A nanobody against 7,8-dihydroneopterin aldolase

The starting design is a nanobody that sits across a helix and the neighbouring strands of 7,8-dihydroneopterin aldolase, a folate-pathway enzyme from Pasteurellaceae. All structures and outcomes here are computed, and none has been tested by experiment.

Target: MTDKVFIHELTAFASIGAYEWEHTIKQRLVFNIEMAWDFSRTVADDDVQYCLNYAEVSQKILDFVENTPFKLVETVAYRVAELLQHEFGVKSLRIELHKPKAVAQSSSVGVIVER

Starting design: QLQLVESGGGLVQPGGSLRLSCEASGFVSSIYRIGWYRQAPGKQRELVAFIYSWGGRNYADSVKGRFTISRDNAKNTVYLQMNSLRPEDTAIYYCAAYVSYDDYATEYWGKGTPVTVSS

This is the structural model for those sequences.
Amino acid sequence: MTDKVFIHELTAFASIGAYEWEHTIKQRLVFNIEMAWDFSRTVADDDVQYCLNYAEVSQKILDFVENTPFKLVETVAYRVAELLQHEFGVKSLRIELHKPKAVAQSSSVGVIVER
Amino acid sequence: QLQLVESGGGLVQPGGSLRLSCEASGFVSSIYRIGWYRQAPGKQRELVAFIYSWGGRNYADSVKGRFTISRDNAKNTVYLQMNSLRPEDTAIYYCAAYVSYDDYATEYWGKGTPVTVSS
């Protein structure tokens, strides 16, 4: 099994939806993220320079998602996956993105993106 | 209801500095993030900087290294320190806040404070 860094229930308030009125409010999106990372260099010397900085990752995701309007949650998840791969060098990842209460009969609906 | 009042705008020469203040009053307990947008004549409103309730900060690329956002919780006031000002920073600067309610957030806006950078 590959070692992973995770971020669970990262919450963003985003401008999202196919209709103009949906962009008059900010909607809550919740991310569960797992990112493969090689811990071997980090733990060899307890050296932070080789770790994946989950605080910086979280802030970058929030900055992107909350400041870009989107129509589709699929697009959000794809773009966040690309961001993690290109800016943080994450080679393998799983993003589970939830839109809580978007369907009255369920607690949330969403998408899963794997790389 | 949340009220946001900006102050500190004015006329300044290129290379100069200004400090904007945004005082929040009314129902302030649920502010999720608060910060600054700006709008130059004929252009779309753009994000400048904001700070989350937990302390995280965000800056537009065009102002990184020149502008600093800070907050005084005792005074419910957010500051934007603007250094090394350029003519392209000329705009009306608006304070804006997201107030969160479970699964959504509502934006509140101040009236704006004009900033002019010219020689």

Numbering runs sequentially along each chain, with no antibody scheme. The binder's CDR3 lies along a target strand, with backbone hydrogen bonds from Asp103 to target Arg28 and from Ala105 to target Lys26. CDR1 and CDR2 face the helix, where binder Tyr32, Arg33 and Tyr52 converge on target Glu66. Each variant is made from, and compared with, the best design so far, the incumbent. All changes are in the binder.

Asp102→Trp with Asp103→Phe is predicted to be harmful. Asp102 only grazes the target, but Asp103 forms salt bridges with target Arg28 and Lys101, which phenylalanine cannot do. The variant has no reliable pose, so blaming the lost charge is an inference.

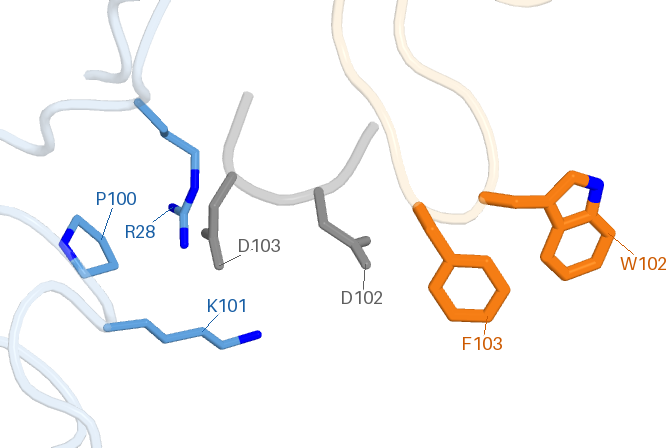
Asp102→Trp and Asp103→Phe overlaid on the incumbent's pose near target Arg28 and Lys101, with old side chains gray, new ones orange and target residues blue. In every panel, a dashed line is a polar contact in that particular model; only those that persist from model to model count as bonds in the text.

Tyr98→Trp with Ala105→Val is predicted to be harmless but brings no gain, so the incumbent stays. Tryptophan keeps the tyrosine's contact with target Lys26 and adds target Phe13 and Glu66, while valine preserves the alanine's contacts. Binder Ser100 loses touch with target Phe13, which may offset the added packing.

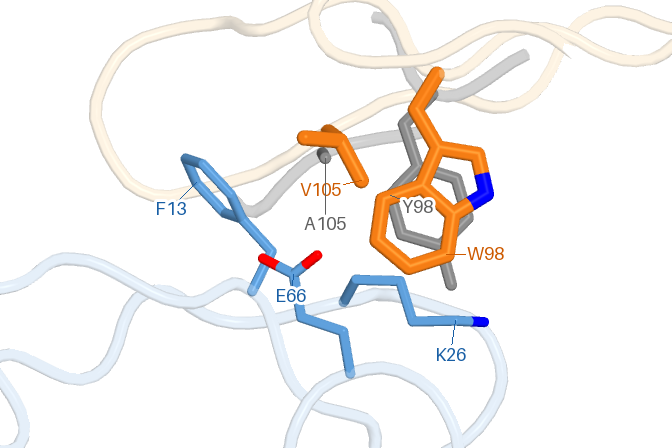
Tyr98→Trp and Ala105→Val beside target Phe13, Lys26 and Glu66.

With Tyr32→Asn and Ala105→Val, predicted binding is weaker. Tyr32 rests against target Phe13 and hydrogen-bonds to target Glu66, and asparagine is probably too short to do both. The new pose is uncertain, but valine is tolerated in the previous pair, so suspicion falls on position 32.

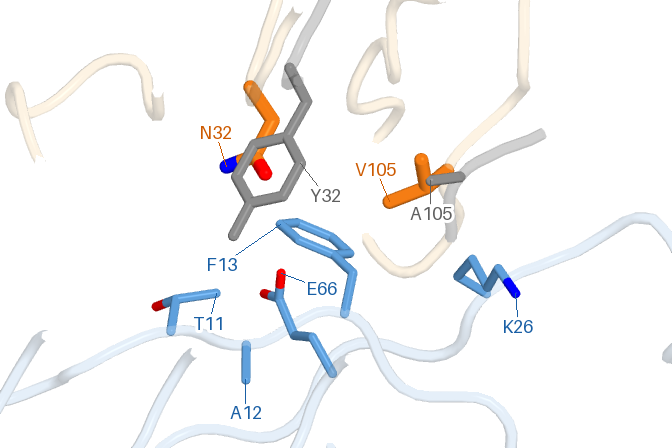
Tyr32→Asn and Ala105→Val near target Phe13, Lys26 and Glu66.

Asn58→His with Asp102→Thr leaves predicted binding about level and is not kept. Histidine reproduces the asparagine's hydrogen bond and packing with target Asp63. Thr102 adds a backbone hydrogen bond to target Arg28, without net benefit for the pair.

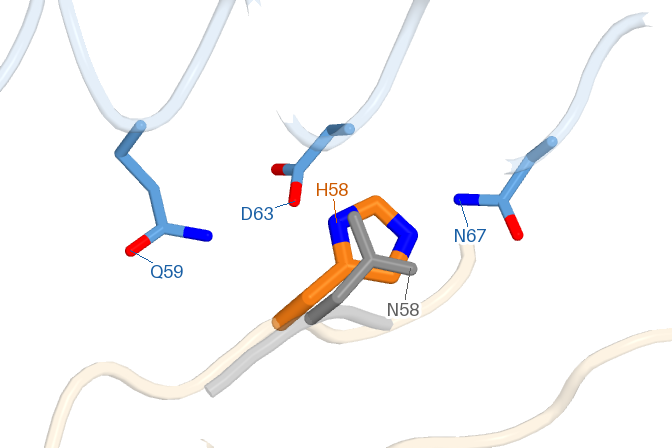
Asn58→His among target Gln59, Asp63 and Asn67.

Tyr52→Leu with Glu107→Ser is disfavored by the calculation. Leucine lacks the ring and hydroxyl that Tyr52 presents to the helix at target Glu66, and serine offers less than Glu107 to lay against target Lys26. Either loss could matter, and no dependable pose separates them.

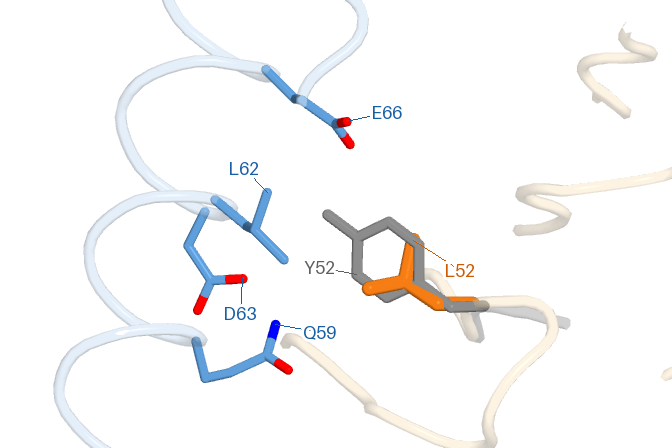
Tyr52→Leu overlaid on the incumbent's pose near target Gln59, Asp63 and Glu66.

Tyr32→Arg with Glu107→Val is predicted to be helpful, and this variant becomes the incumbent. Arg32 still covers target Phe13, turns the hydrogen bond with Glu66 into a salt bridge, and reaches the target backbone at Thr11. Val107, a residue well suited to strands, keeps the contact with target Lys26 and adds packing and a backbone hydrogen bond with target Thr24, extending the strand pairing. Either change could account for the gain.

Nearby, binder Tyr52 gives up its hydrogen bond to target Glu66 and now lies against Gln59, bonding to Asp63. Binder Ala105 stops packing against target Lys26 but keeps their backbone bond.

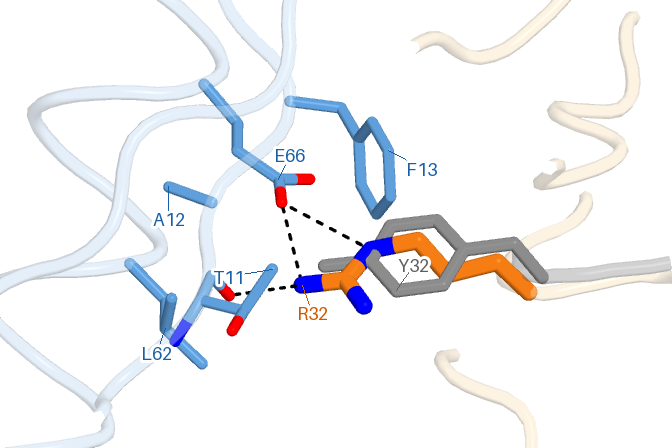
Tyr32→Arg with target Thr11, Phe13 and Glu66.

Tyr98→Arg with Asp103→Thr makes predicted binding much weaker. Tyr98 lies against target Lys26, and Asp103 pairs with target Lys101. The variant cannot be placed reliably, but adding a positive charge and removing a negative one near these lysines is plausibly costly.

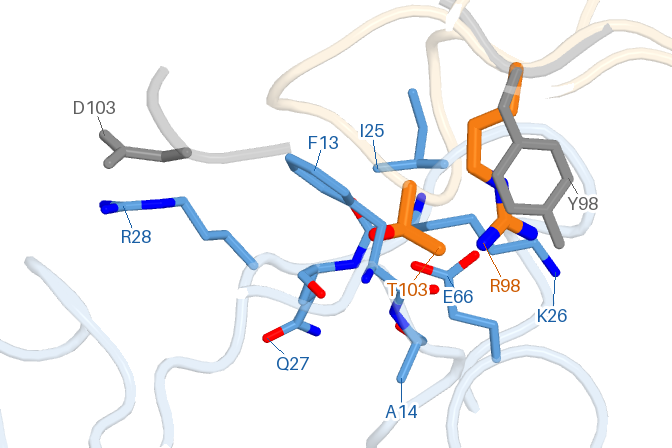
Tyr98→Arg and Asp103→Thr overlaid on the incumbent's pose near target Lys26, Arg28 and Glu66.

Asn58→Tyr with Ala105→Tyr is strongly disfavored by the calculation. Ala105 sits against target Phe13 with its backbone bonded to the target strand, so a ring there may force the strands apart. Asn58's hydrogen bond to target Asp63 is also at risk, and there is no trustworthy pose to settle it.

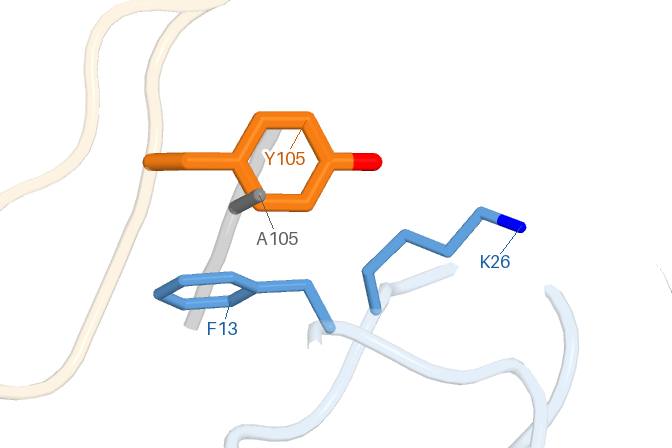
Ala105→Tyr beside target Phe13 and Lys26.

Asp103→Tyr with Ala105→Trp is predicted to be very harmful. The pair removes the salt bridge to target Lys101 and puts the largest side chain next to target Phe13. The pose is unresolved, though lost charge and crowding are both reasonable explanations.

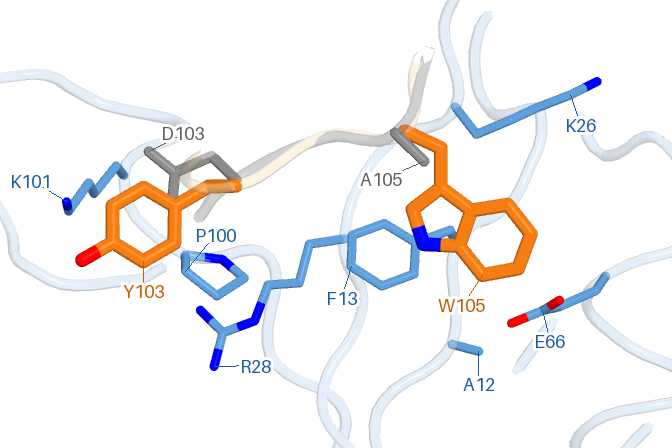
Asp103→Tyr and Ala105→Trp overlaid on the incumbent's pose near target Phe13, Arg28 and Lys101.

After Tyr52→His and Tyr104→Glu, predicted binding is far weaker. Histidine may not span target Gln59 and Asp63 as Tyr52 does, and glutamate puts a charge where Tyr104 covers the hydrophobic target Ile25. No clear binding mode emerges.

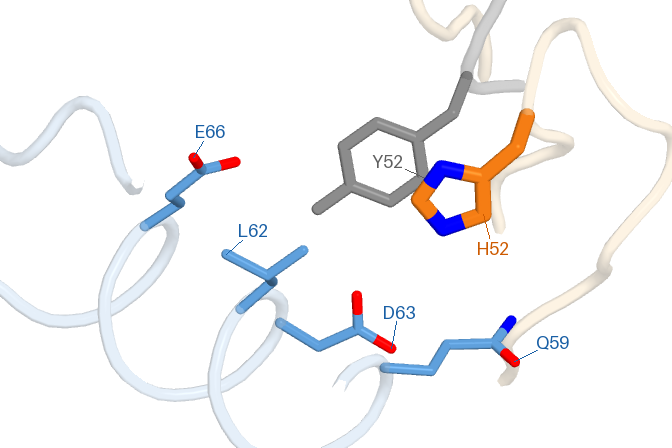
Tyr52→His facing target Gln59, Asp63 and Glu66.

Asn58→Arg with Ala105→Leu is heavily disfavored by the calculation. Arginine might seem a good partner for target Asp63, but it is much longer than the asparagine it replaces, and leucine may crowd target Phe13. Without a credible pose, neither can be singled out.

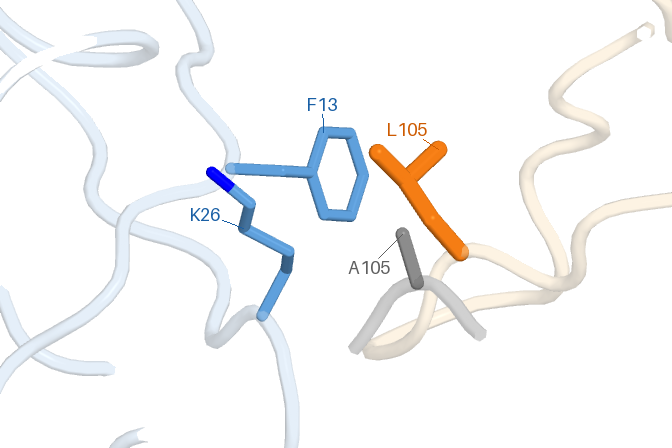
Ala105→Leu next to target Phe13 and Lys26.

Gly56→Arg with Tyr104→Gln weakens predicted binding sharply. Gly56 hardly meets target Gln59, so its contacts explain little, and the variant's placement is uncertain. A likely cost is trading the ring over target Ile25 for a polar amide, though the arginine may contribute.

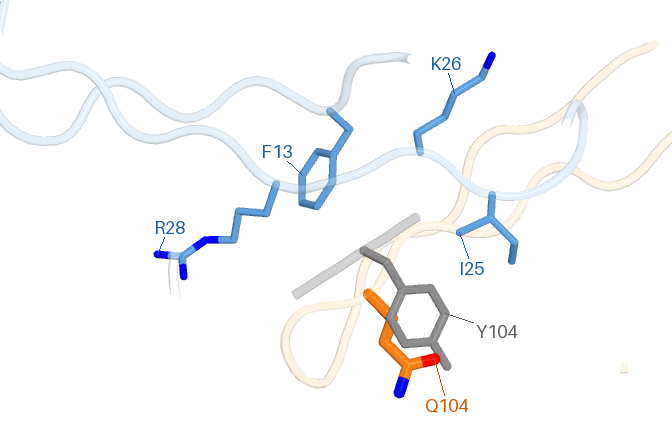
Tyr104→Gln overlaid on the incumbent's pose near target Ile25 and Arg28.

Asp103→Ser with Tyr104→Leu is predicted to do substantial harm. Leucine keeps hydrophobic character for target Ile25, albeit in another shape, but serine cannot replace the salt bridge to target Lys101. The model finds no convincing fit.

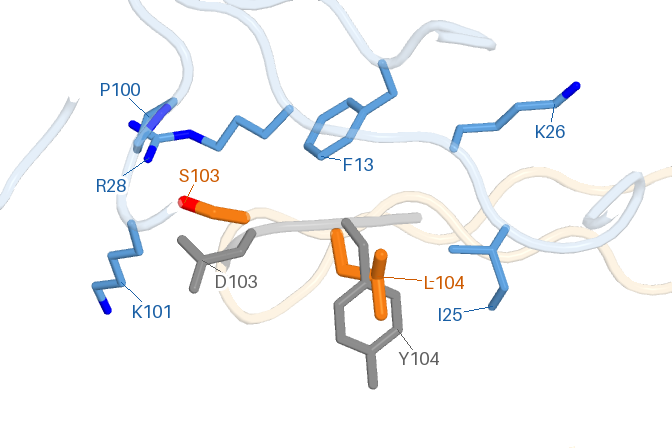
Asp103→Ser and Tyr104→Leu overlaid on the incumbent's pose near target Ile25, Arg28 and Lys101.

With Tyr98→Arg and Asp103→Ser, predicted binding is much weaker and the pose is ill defined. This echoes the earlier pairing with threonine, presumably for the same reason: a cation replaces the ring at target Lys26 while target Lys101 loses an acidic partner.

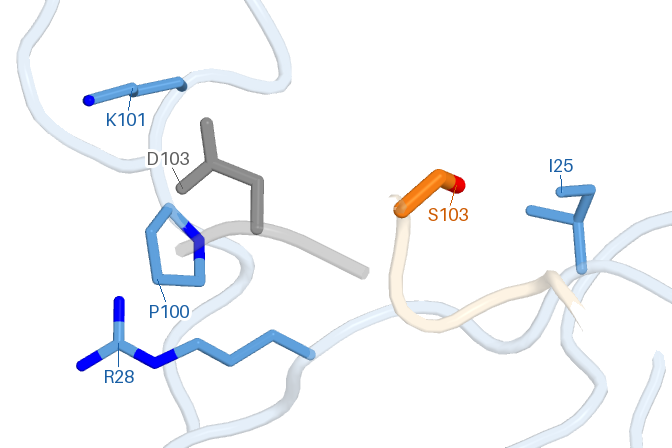
Asp103→Ser overlaid on the incumbent's pose near target Arg28 and Lys101.

Gly56→Ile with Thr106→Arg is favored by the calculation, and both changes are carried forward. Each old residue makes only marginal contact. Now Ile56 packs against target Gln59, and Arg106 lies on target Ile25, probably using the aliphatic part of its side chain. Binder Trp54 gains a hydrogen bond to target Gln59, while binder Asn58 loses its packing on target Asp63. The benefit seems to come from filling out the edges of the interface, though the share of each change is unknown.

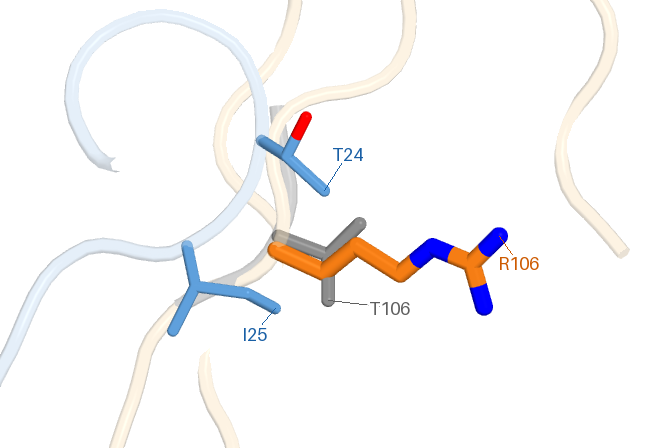
Thr106→Arg beside target Thr24 and Ile25.

Arg32→Leu with Ser100→Thr is predicted to be severely harmful. Leucine might still touch target Phe13, but it can make neither the salt bridge to target Glu66 nor the hydrogen bond to the target backbone at Thr11. That looks costlier than an extra methyl at position 100, although no firm pose confirms it.

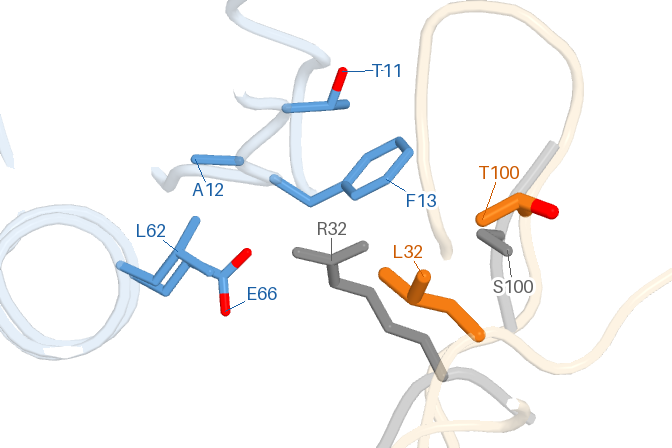
Arg32→Leu and Ser100→Thr near target Thr11, Phe13 and Glu66.

Asp103→Gln with Tyr104→Met is strongly disfavored by the calculation. Glutamine offers target Lys101 no charge, and methionine offers target Ile25 a flexible chain in place of a flat ring. The variant has no well-defined pose, and both losses may count.

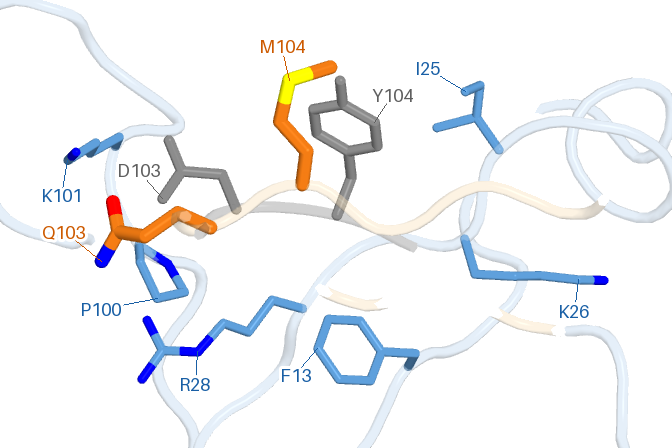
Asp103→Gln and Tyr104→Met overlaid on the incumbent's pose near target Ile25, Arg28 and Lys101.

With Phe50→Asn and Ser100→Ile, predicted binding is stronger, giving a new incumbent. Ile100 meets target Phe13 as serine does, but with more hydrophobic surface, which should suit the ring. Asn50 largely gives up the phenylalanine's contact with target Asn67, which binder framework residue Leu47 picks up, and binder Asn58 packs against target Asp63 again. The gain could reflect the isoleucine, this rearrangement, or both.

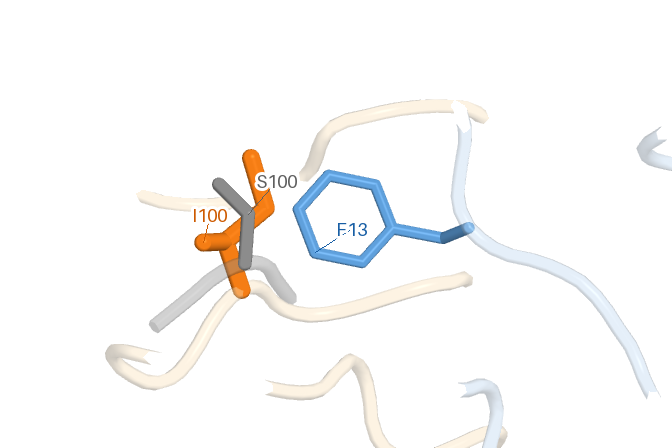
Ser100→Ile against target Phe13.

That variant is the best of the series, with predicted binding far stronger than at the start. It carries Tyr32→Arg, Phe50→Asn, Gly56→Ile, Ser100→Ile, Thr106→Arg and Glu107→Val.

Final design: QLQLVESGGGLVQPGGSLRLSCEASGFVSSIRRIGWYRQAPGKQRELVANIYSWGIRNYADSVKGRFTISRDNAKNTVYLQMNSLRPEDTAIYYCAAYVIYDDYARVYWGKGTPVTVSS

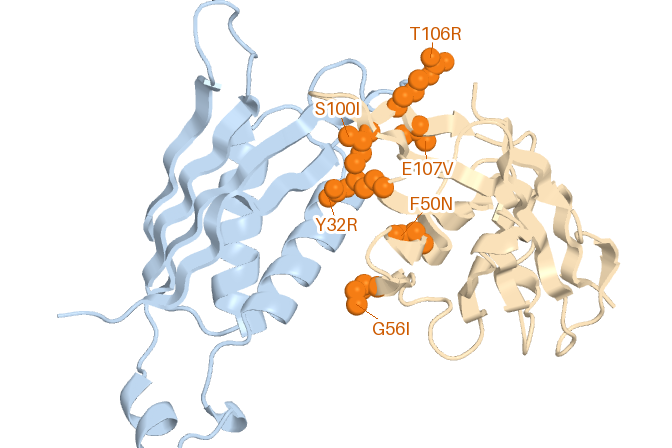
The final complex, with the target pale blue, the binder pale orange and side chains that differ from the start as orange spheres.

Because the changes come in pairs, preferences at single positions are inferred. Along the target strand from Thr24 to Arg28, the predictions favor a CDR3 that pairs backbone to backbone through binder positions 103, 105 and 107. They favor aspartate at 103 for target Lys101, a small residue at 105 and valine at 107. Around that pairing, the preferred binder has an aromatic at 98 against target Lys26, isoleucine at 100 on target Phe13, and Tyr104 and Arg106 over target Ile25.

On the helix, the predictions favor a long hydrogen-bond donor at binder position 32, with arginine joining Arg33 at target Glu66. Binder Tyr52, Trp54 and Ile56 gather around target Gln59, and a modest polar residue at 58, asparagine or histidine, suits target Asp63. The calculation disfavors variants that remove the acid at 103, replace the tyrosine at 52 or 104, put arginine at 98, use a short or nonpolar residue at 32, or enlarge 105 beyond valine.